# Reading a nanobody interface on a Bacteroidota acetyltransferase

The starting design is a 120-residue nanobody that sits against an acetyltransferase from Bacteroidota, mainly through its CDR2 and CDR3 loops. No structure or binding effect here is measured; all come from a model.

Target: MWSHIGRTQISAGPRALIDIGDNTFINTGAVISSRKCIRIGSNCHIANDVVIMDDDFHDVASHTTNSGAQTIFIGNNVWLATRCIVLKGVSIGDGAVVAAGAVVTKDVPPYTLVGGVPAKPIRNIKPVEQTF

Starting nanobody: EVQLVESGGGLVQPGGSLRLSCAASGFNIGGYVMAWFRQAPGKEREFVAESFSRTLAAYGASVVGRFTMSRDDSKNTVYLQMNSLRAEDTAVYYCAAILKELVGLDYSYWGQGTLVTVSS

The predicted pose of the binder on its target:
């Protein structure tokens, strides 16, 4: 049986908080690493090999640190597709979808599909009207 | 074997309505993003609609407000209700599918298409 390709890694520093709401699914190989605070809402889907880090480590190429960890907020019903990366200080609104391979450097509005490097809006998502 | 089979295309007058269906087999659509694309002769394929779930969809600018996508997971089928049809809606309409985890990449599965002709 082949059910896992990698190990999910959830790491919090000594004074950091990671809070994940009910029914949120986190697939194999995902990395959620906090030095301050990462809050993820309920009913989210975090696909394989997604990276969520509220600290960017200092930039080796420039030999300076731009860091201080900055809180990440991810709302409810958010879909983070395969291998996307969420950087420090980002807020992702409810119902947003982050395309596979995207690098999220800025806030994502609710009900928006974003993609690319850096991630940009692709299209708006509409709730479907329920009928009985 | 994965298949997507579109149906419901045909000839319709401007201002009319048409409902397309896409029946899936070989996989369960509940784990997939389902979409409609269209291609007019000599033109590139154009995004029409995308269903992320029973409750979430997206639409191309040229069809928003006129077209409605829906899905029935129990019948493994998606639909495109097309209202207020115009000549420029004439195209072959394709159903497409991709795993939800791979959204944003090229769609993995495609149907054969169904022709919609809007003409007086």
């Amino acid at each position: 049986m082949w059910s896992h390709i990698g190990r999910t890694q959830i790491s919090a520093g000594p004074r950091a908080l990671i809070d994940i709401g009910d029914n949120t699914f986190i697939n194999t190989g995902a990395v959620i690493s906090s030095r301050k605070c990462i809050r993820i809402g309920s009913n989210c889907h975090i696909a394989n090999d997604v990276v969520i880090m509220d600290d960017d480590f200092h930039d080796v190429a420039s030999h300076t640190t731009n860091s201080g960890a900055q809180t990440i907020f991810i709302g409810n019903n958010v879909w983070l597709a395969t291998r996307c990366i969420v950087l420090k200080g980002v807020s992702i609104g409810d119902g947003a979808v982050v395309a596979a391979g995207a690098v999220v450097t800025k806030d994502v509005p609710p009900y928006t599909l974003v993609g690319g490097v850096p991630a940009k809006p692709i299209r708006n998502i509409k709730p479907v009207e329920q009928t009985f | 074997e994965v298949q997507l089979v579109e149906s419901g295309g045909g000839l319709v007058q401007p201002g009319g309505s048409l409902r397309l269906s896409c029946a899936a087999s070989g996989f369960n659509i509940g784990g997939y993003v389902m979409a409609w694309f269209r291609q007019a002769p000599g033109k590139e394929r154009e995004f029409v609609a995308e269903s992320f779930s029973r409750t979430l969809a997206a639409y191309g600018a040229s069809v928003v407000g006129r077209f409605t996508m829906s899905r029935d997971d129990s019948k493994n089928t998606v639909y495109l209700q097309m209202n207020s049809l115009r000549a420029e809606d004439t195209a072959v309409y394709y159903c497409a599918a991709i795993l939800k985890e791979l959204v944003g990449l090229d769609y993995s599965y495609w149907g054969q298409g169904t022709l919609v002709t809007v003409s007086s």

Numbering runs sequentially along each chain, with no antibody scheme. In CDR2, E50 forms a salt bridge with target R123, F52 rests on target V97 and I125, and the backbone hydrogen-bonds to target K126 and V128. In CDR3, K100 lies against target W79, while E101 hydrogen-bonds to target N27, H45 and T82.

Each round mutates the nanobody and compares it with the parent, the best design so far.

## Round 1: F52M, R54M and V103L

Do F52M, R54M and V103L weaken binding?

Prediction: Yes, they do, and the parent stays.

In CDR2, M52 keeps target I125 but trades V97 for W79, while position 54 remains at the fringe. In CDR3, L103 keeps its backbone bond to target A100 but also leaves V97. Poorer coverage of this nonpolar spot may contribute, though no mutation can be singled out.

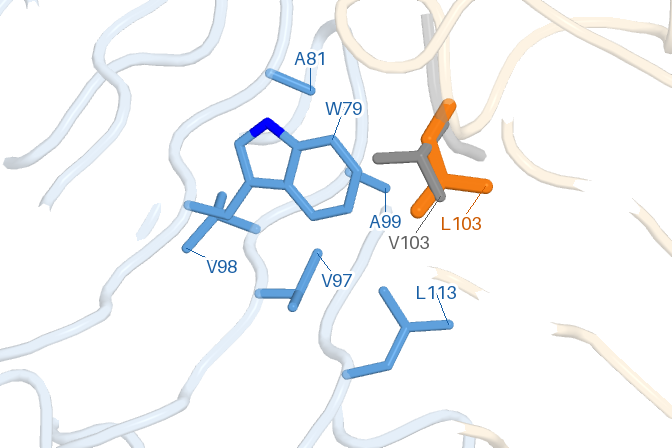
V103L near target W79, V97 and A99, with the old side chain gray, the new one orange and target residues blue. Each close-up shows one of several predicted models, with close polar atoms joined by dashes; the text follows the consensus of the predictions, so the two can differ.

## Round 2: E50D and Y59W

What happens to binding with E50D and Y59W?

Prediction: It likely falls sharply, so neither is kept.

The model cannot place this variant reliably. In the parent, E50 pairs with target R123 and Y59 leans on target K126. Aspartate keeps the charge but may be too short for the bridge, and tryptophan may be too bulky.

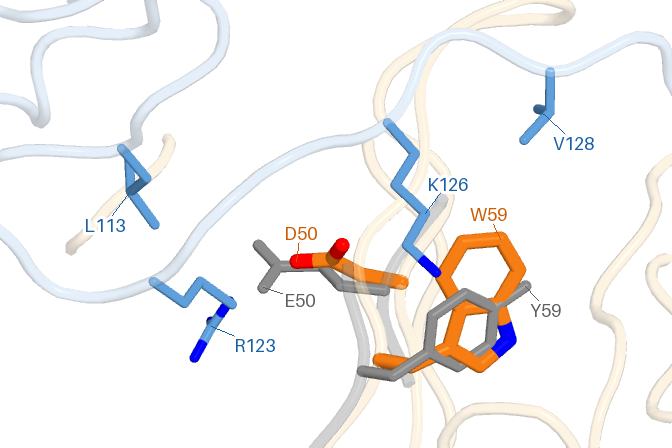
Y59W and E50D, with target L113, R123 and K126.

## Round 3: E101D

Is E101D a gain, a loss or neutral for binding?

Prediction: A gain, and this variant becomes the parent.

D101 retains the hydrogen bond to target H45, the contact with A47 and the backbone bonds to T82. The bond to target N27 goes, as does nanobody V103's contact with target V97. These losses do not explain an improvement; perhaps the shorter acid holds its position with less strain.

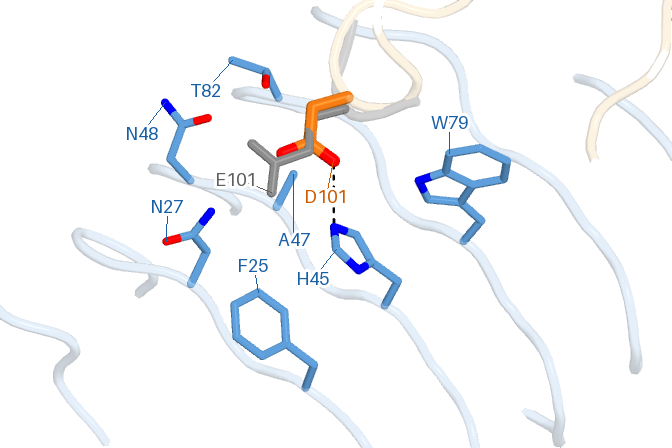
E101D among target N27, H45, A47 and T82.

## Round 4: L56M and K100R

Do L56M and K100R sacrifice binding strength?

Prediction: No, strength improves, and both join the parent.

M56 in CDR2 stays on target I125 but lets go of Y111. R100 in CDR3 still lies against target W79 and now reaches H45. Arginine's flat, charged end suits aromatic neighbours, which may help, but the credit belongs to the pair.

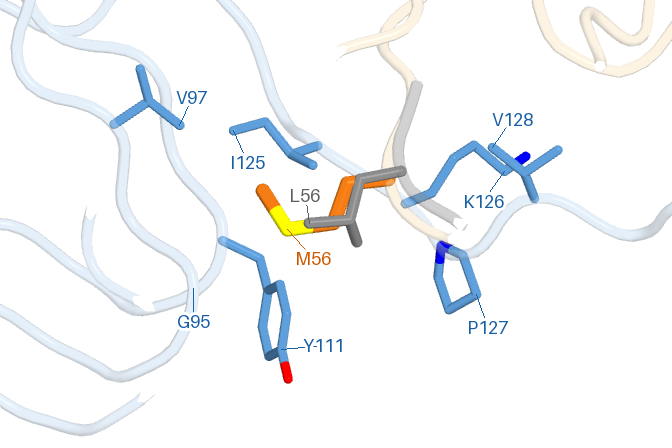
L56M beside target Y111, I125 and P127.

## Round 5: A58E and D101V

A quick check on A58E with D101V: gain, loss or wash?

Prediction: A large loss; the parent stands.

E58 spreads from target R123 onto N124 and I125. V101 keeps the backbone bonds to target T82, but its hydrocarbon side chain cannot hydrogen-bond to H45, and nanobody R100 loses H45 too. Removing the acid from this polar site is a plausible cause, although E58 may share the blame.

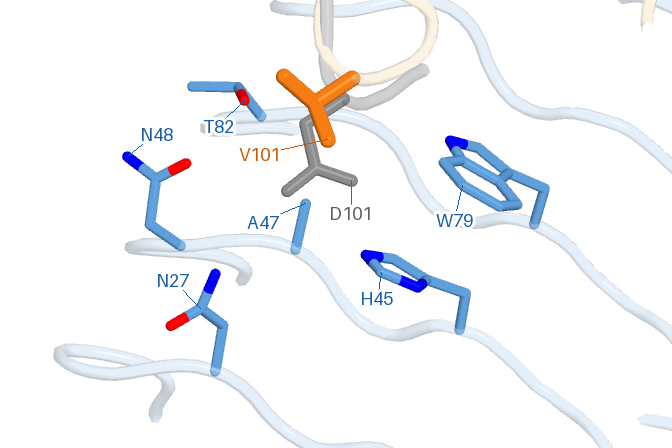
D101V facing target H45, A47 and T82.

## Round 6: E50A and L102T

Is complex formation favoured or disfavoured by E50A and L102T?

Prediction: Strongly disfavoured, and both are dropped.

No dependable pose emerges. Alanine cannot make E50's salt bridge with target R123, and threonine offers less nonpolar surface than L102 presents to target T82. Either change could be responsible.

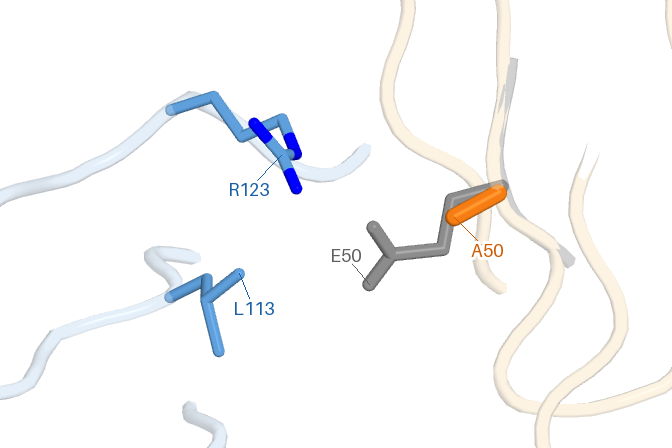
E50A near target L113 and R123, with the variant laid onto the parent's pose.

## Round 7: N28T, V33D and S108A

Do N28T, V33D and S108A weaken binding?

Prediction: No, they strengthen it, and all three carry forward.

Positions 28 in CDR1 and 108 in CDR3 have no lasting target contact before or after, and D33 gives up valine's contact with target W79. Elsewhere, nanobody D101 gains a hydrogen bond to W79 and M56 meets target G95, while nanobody F52, Y59 and R100 lose target I125, K126 and H45, respectively. The benefit may be indirect, through loop positioning.

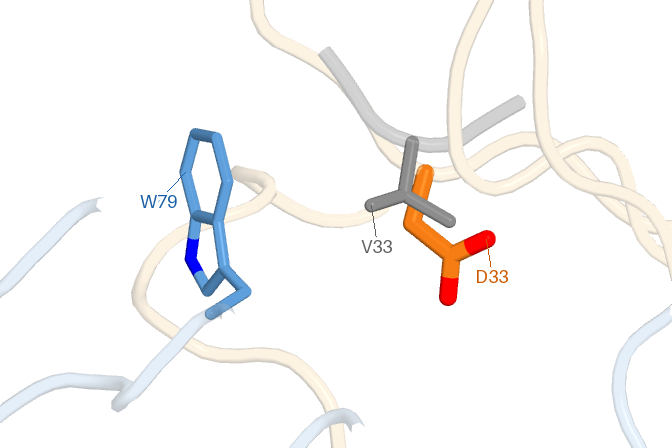
V33D next to target W79.

## Round 8: D101E, G104A and L105M

Where does binding go with D101E, G104A and L105M?

Prediction: Likely far down, so the parent remains.

Within CDR3, A104 only grazes the target, and M105 stays on target A100 as leucine does. E101 keeps its backbone bonds but loses the hydrogen bonds to target H45 and W79. That fits the preference for aspartate in round 3, though the other mutations may add to the cost.

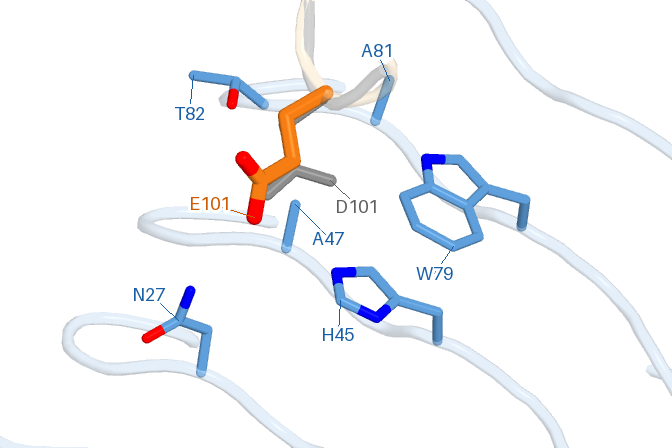
D101E with target H45, W79 and T82.

## Round 9: E50D, F52L and L105P

How should we label E50D, F52L and L105P: gain, loss or neutral?

Prediction: A heavy loss; none is retained.

The complex is too uncertain to read. The mutations shorten the acid that meets target R123, remove the ring lying against target W79 and V97, and put a backbone-constraining proline beside target A100. E50D has now appeared twice with this result, but never alone.

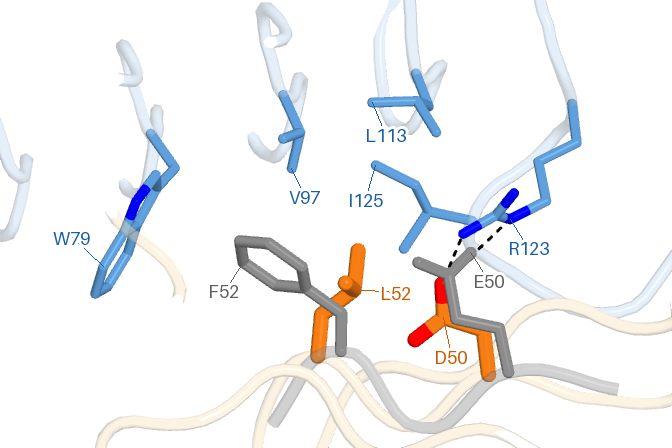
F52L and E50D, with target W79, V97 and R123.

## Round 10: T55L

Does T55L cost binding strength?

Prediction: No, strength is about preserved, and the parent keeps T55.

L55 maintains the backbone bond to target V128 and adds contact with Q130, while nanobody Y59 regains target K126. The extra contact brings no clear benefit, suggesting that this CDR2 position works mainly through its backbone.

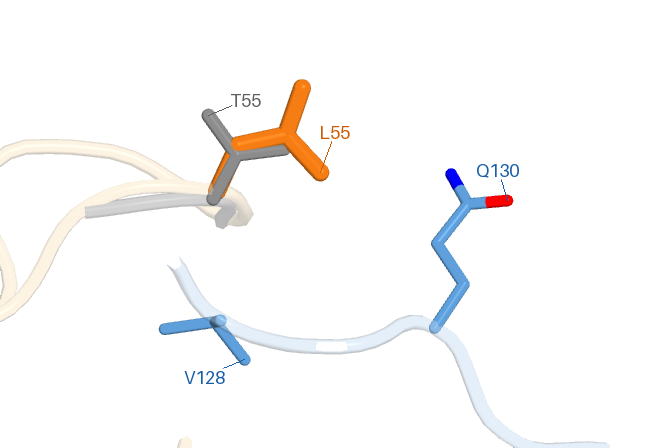
T55L alongside target V128 and Q130.

## Round 11: F52H

Is F52H a gain, a loss or a wash?

Prediction: A large loss, so F52 stays.

H52 still touches target W79 and V97 and adds I125. Nanobody M56 and A58 also gain contacts, although D101 loses its hydrogen bond to target W79. Histidine is smaller and more polar than phenylalanine, and burying it among nonpolar neighbours is probably costly. More contacts need not mean a better design.

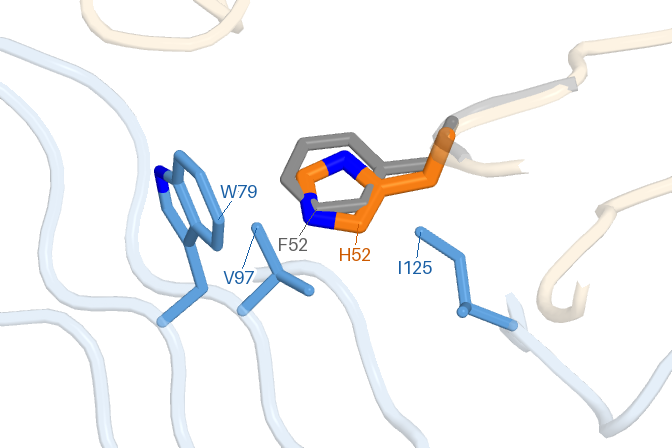
F52H amid target W79, V97 and I125.

## Round 12: T55A and L102Y

Do T55A and L102Y favour or disfavour the complex?

Prediction: They disfavour it, and the parent is unchanged.

A55 keeps the backbone bond to target V128, and Y102 still rests on target T82. However, nanobody D101 loses a backbone-mediated bond to T82, despite added contacts elsewhere. The larger ring may shift CDR3, but an effect of T55A cannot be excluded.

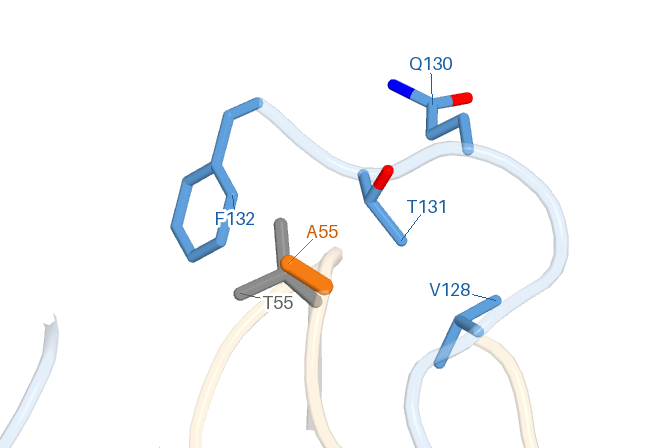
T55A near target V128 and Q130.

## Round 13: R100G and L105M

Is binding weakened by R100G and L105M?

Prediction: Yes, greatly, and neither goes forward.

G100 makes a backbone bond to target W79 but has no side chain to cover it. Nanobody F52 and D101 also lose their interactions with W79, while M105 stays on target A100. Uncovering the tryptophan is a reasonable explanation, though L105M also appears in round 8's large predicted loss.

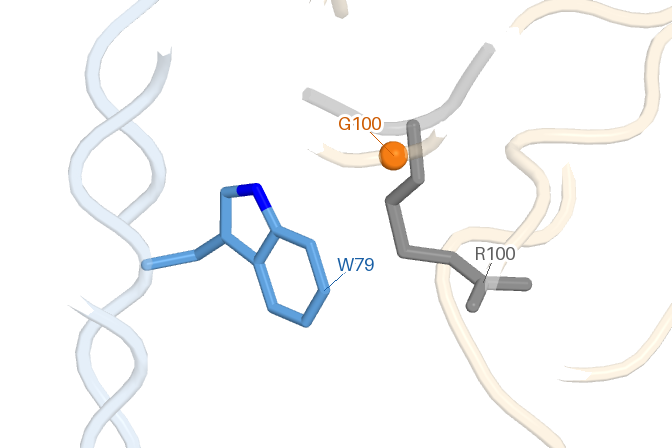
R100G beside target W79.

## Round 14: F52N

What becomes of binding in the F52N variant?

Prediction: It likely drops steeply; the parent holds.

The model finds no trustworthy arrangement. A small polar amide replaces the ring that contacts target W79 and V97. Like F52H, this single mutation suggests that the site needs a large nonpolar surface.

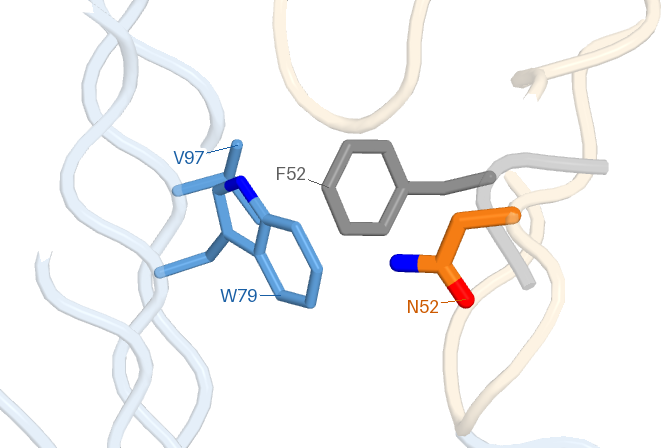
F52N near target W79 and V97, with the variant superimposed on the parent's pose.

## Round 15: S53T and A58G

Do S53T and A58G count as gain, loss or neutral?

Prediction: A gain, and both enter the parent.

Position 53 has no persistent target contact either way. G58 gives up alanine's contact with target R123 and only skims N124 and I125. Nanobody E50 now nestles against R123 and I125, and F52 regains I125, though M56 leaves target G95. Removing a methyl group may let CDR2 settle closer, but T53 could also shape the loop.

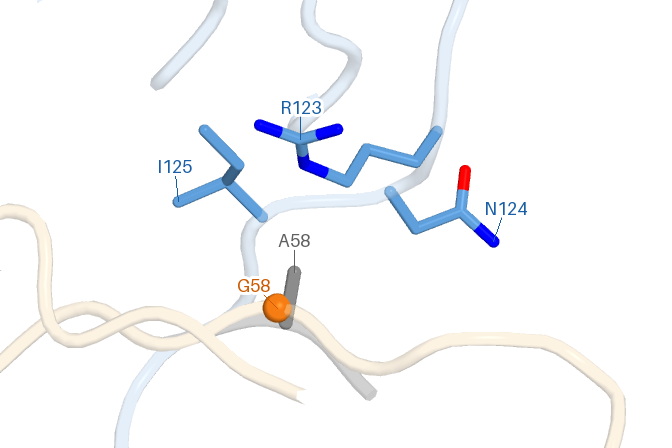
A58G with target R123, N124 and I125.

## Round 16: Y59F and L102T

Is binding strength given up with Y59F and L102T?

Prediction: Yes, a great deal, so both are discarded.

No reliable complex is obtained. Y59 only brushes target N124 in the parent, so its contacts do little to explain the result. L102T alters the side chain against target T82 and also features in round 6, making it a suspect without isolating it.

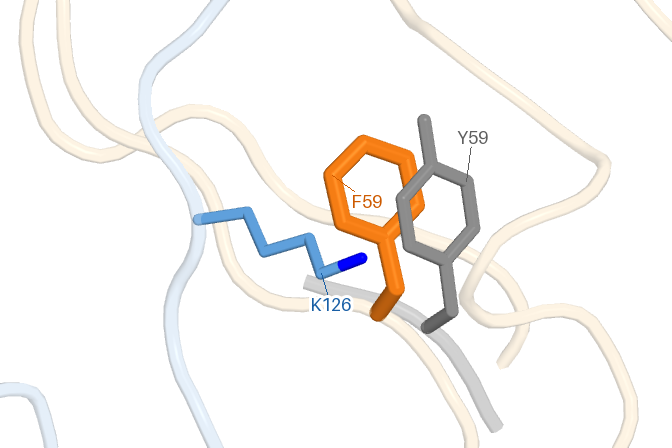
Y59F near target K126.

## What the target wants

The best design comes from round 15 and carries N28T, V33D, S53T, L56M, A58G, K100R, E101D and S108A. Its predicted binding is far better than the start's, and its interface is modelled with confidence.

Final nanobody: EVQLVESGGGLVQPGGSLRLSCAASGFTIGGYDMAWFRQAPGKEREFVAESFTRTMAGYGASVVGRFTMSRDDSKNTVYLQMNSLRAEDTAVYYCAAILRDLVGLDYAYWGQGTLVTVSS

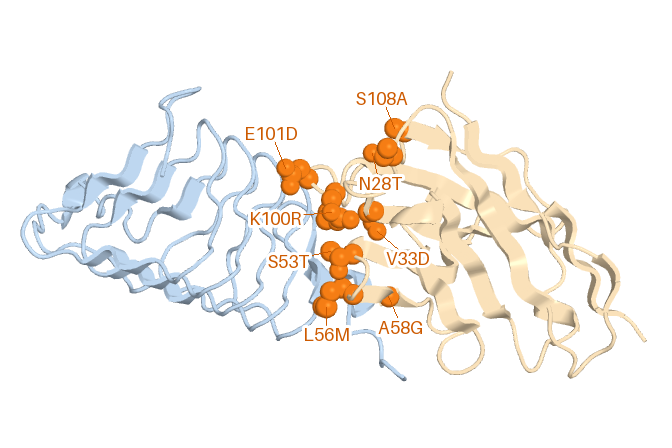
The final complex, with the target pale blue, the nanobody pale orange and side chains that differ from the start as orange spheres.

In CDR2, the predictions favour phenylalanine at 52, against target W79, V97 and I125, and glutamate at 50, paired with target R123 beside framework F47. Methionine at 56 covers target Y111 and I125 through P127, while positions 55 and 57 supply backbone bonds. Glycine suits 58, at least alongside T53.

In CDR3, they favour the short acid D101, bonded to target H45 and W79 and anchored by its backbone to T82. Arginine at 100 covers W79, leucines at 102 and 105 meet target T82 and A100, and V103 bonds to A100 through its backbone.

The clearest things to avoid are polar replacements at 52 and the longer acid at 101. Shortening E50, replacing L102 or L105, removing the side chain at 100 and making 101 nonpolar also look unfavourable, though each is seen only in combination. Throughout, the predictions favour side chains whose size and polarity match the site over those that simply touch more of it.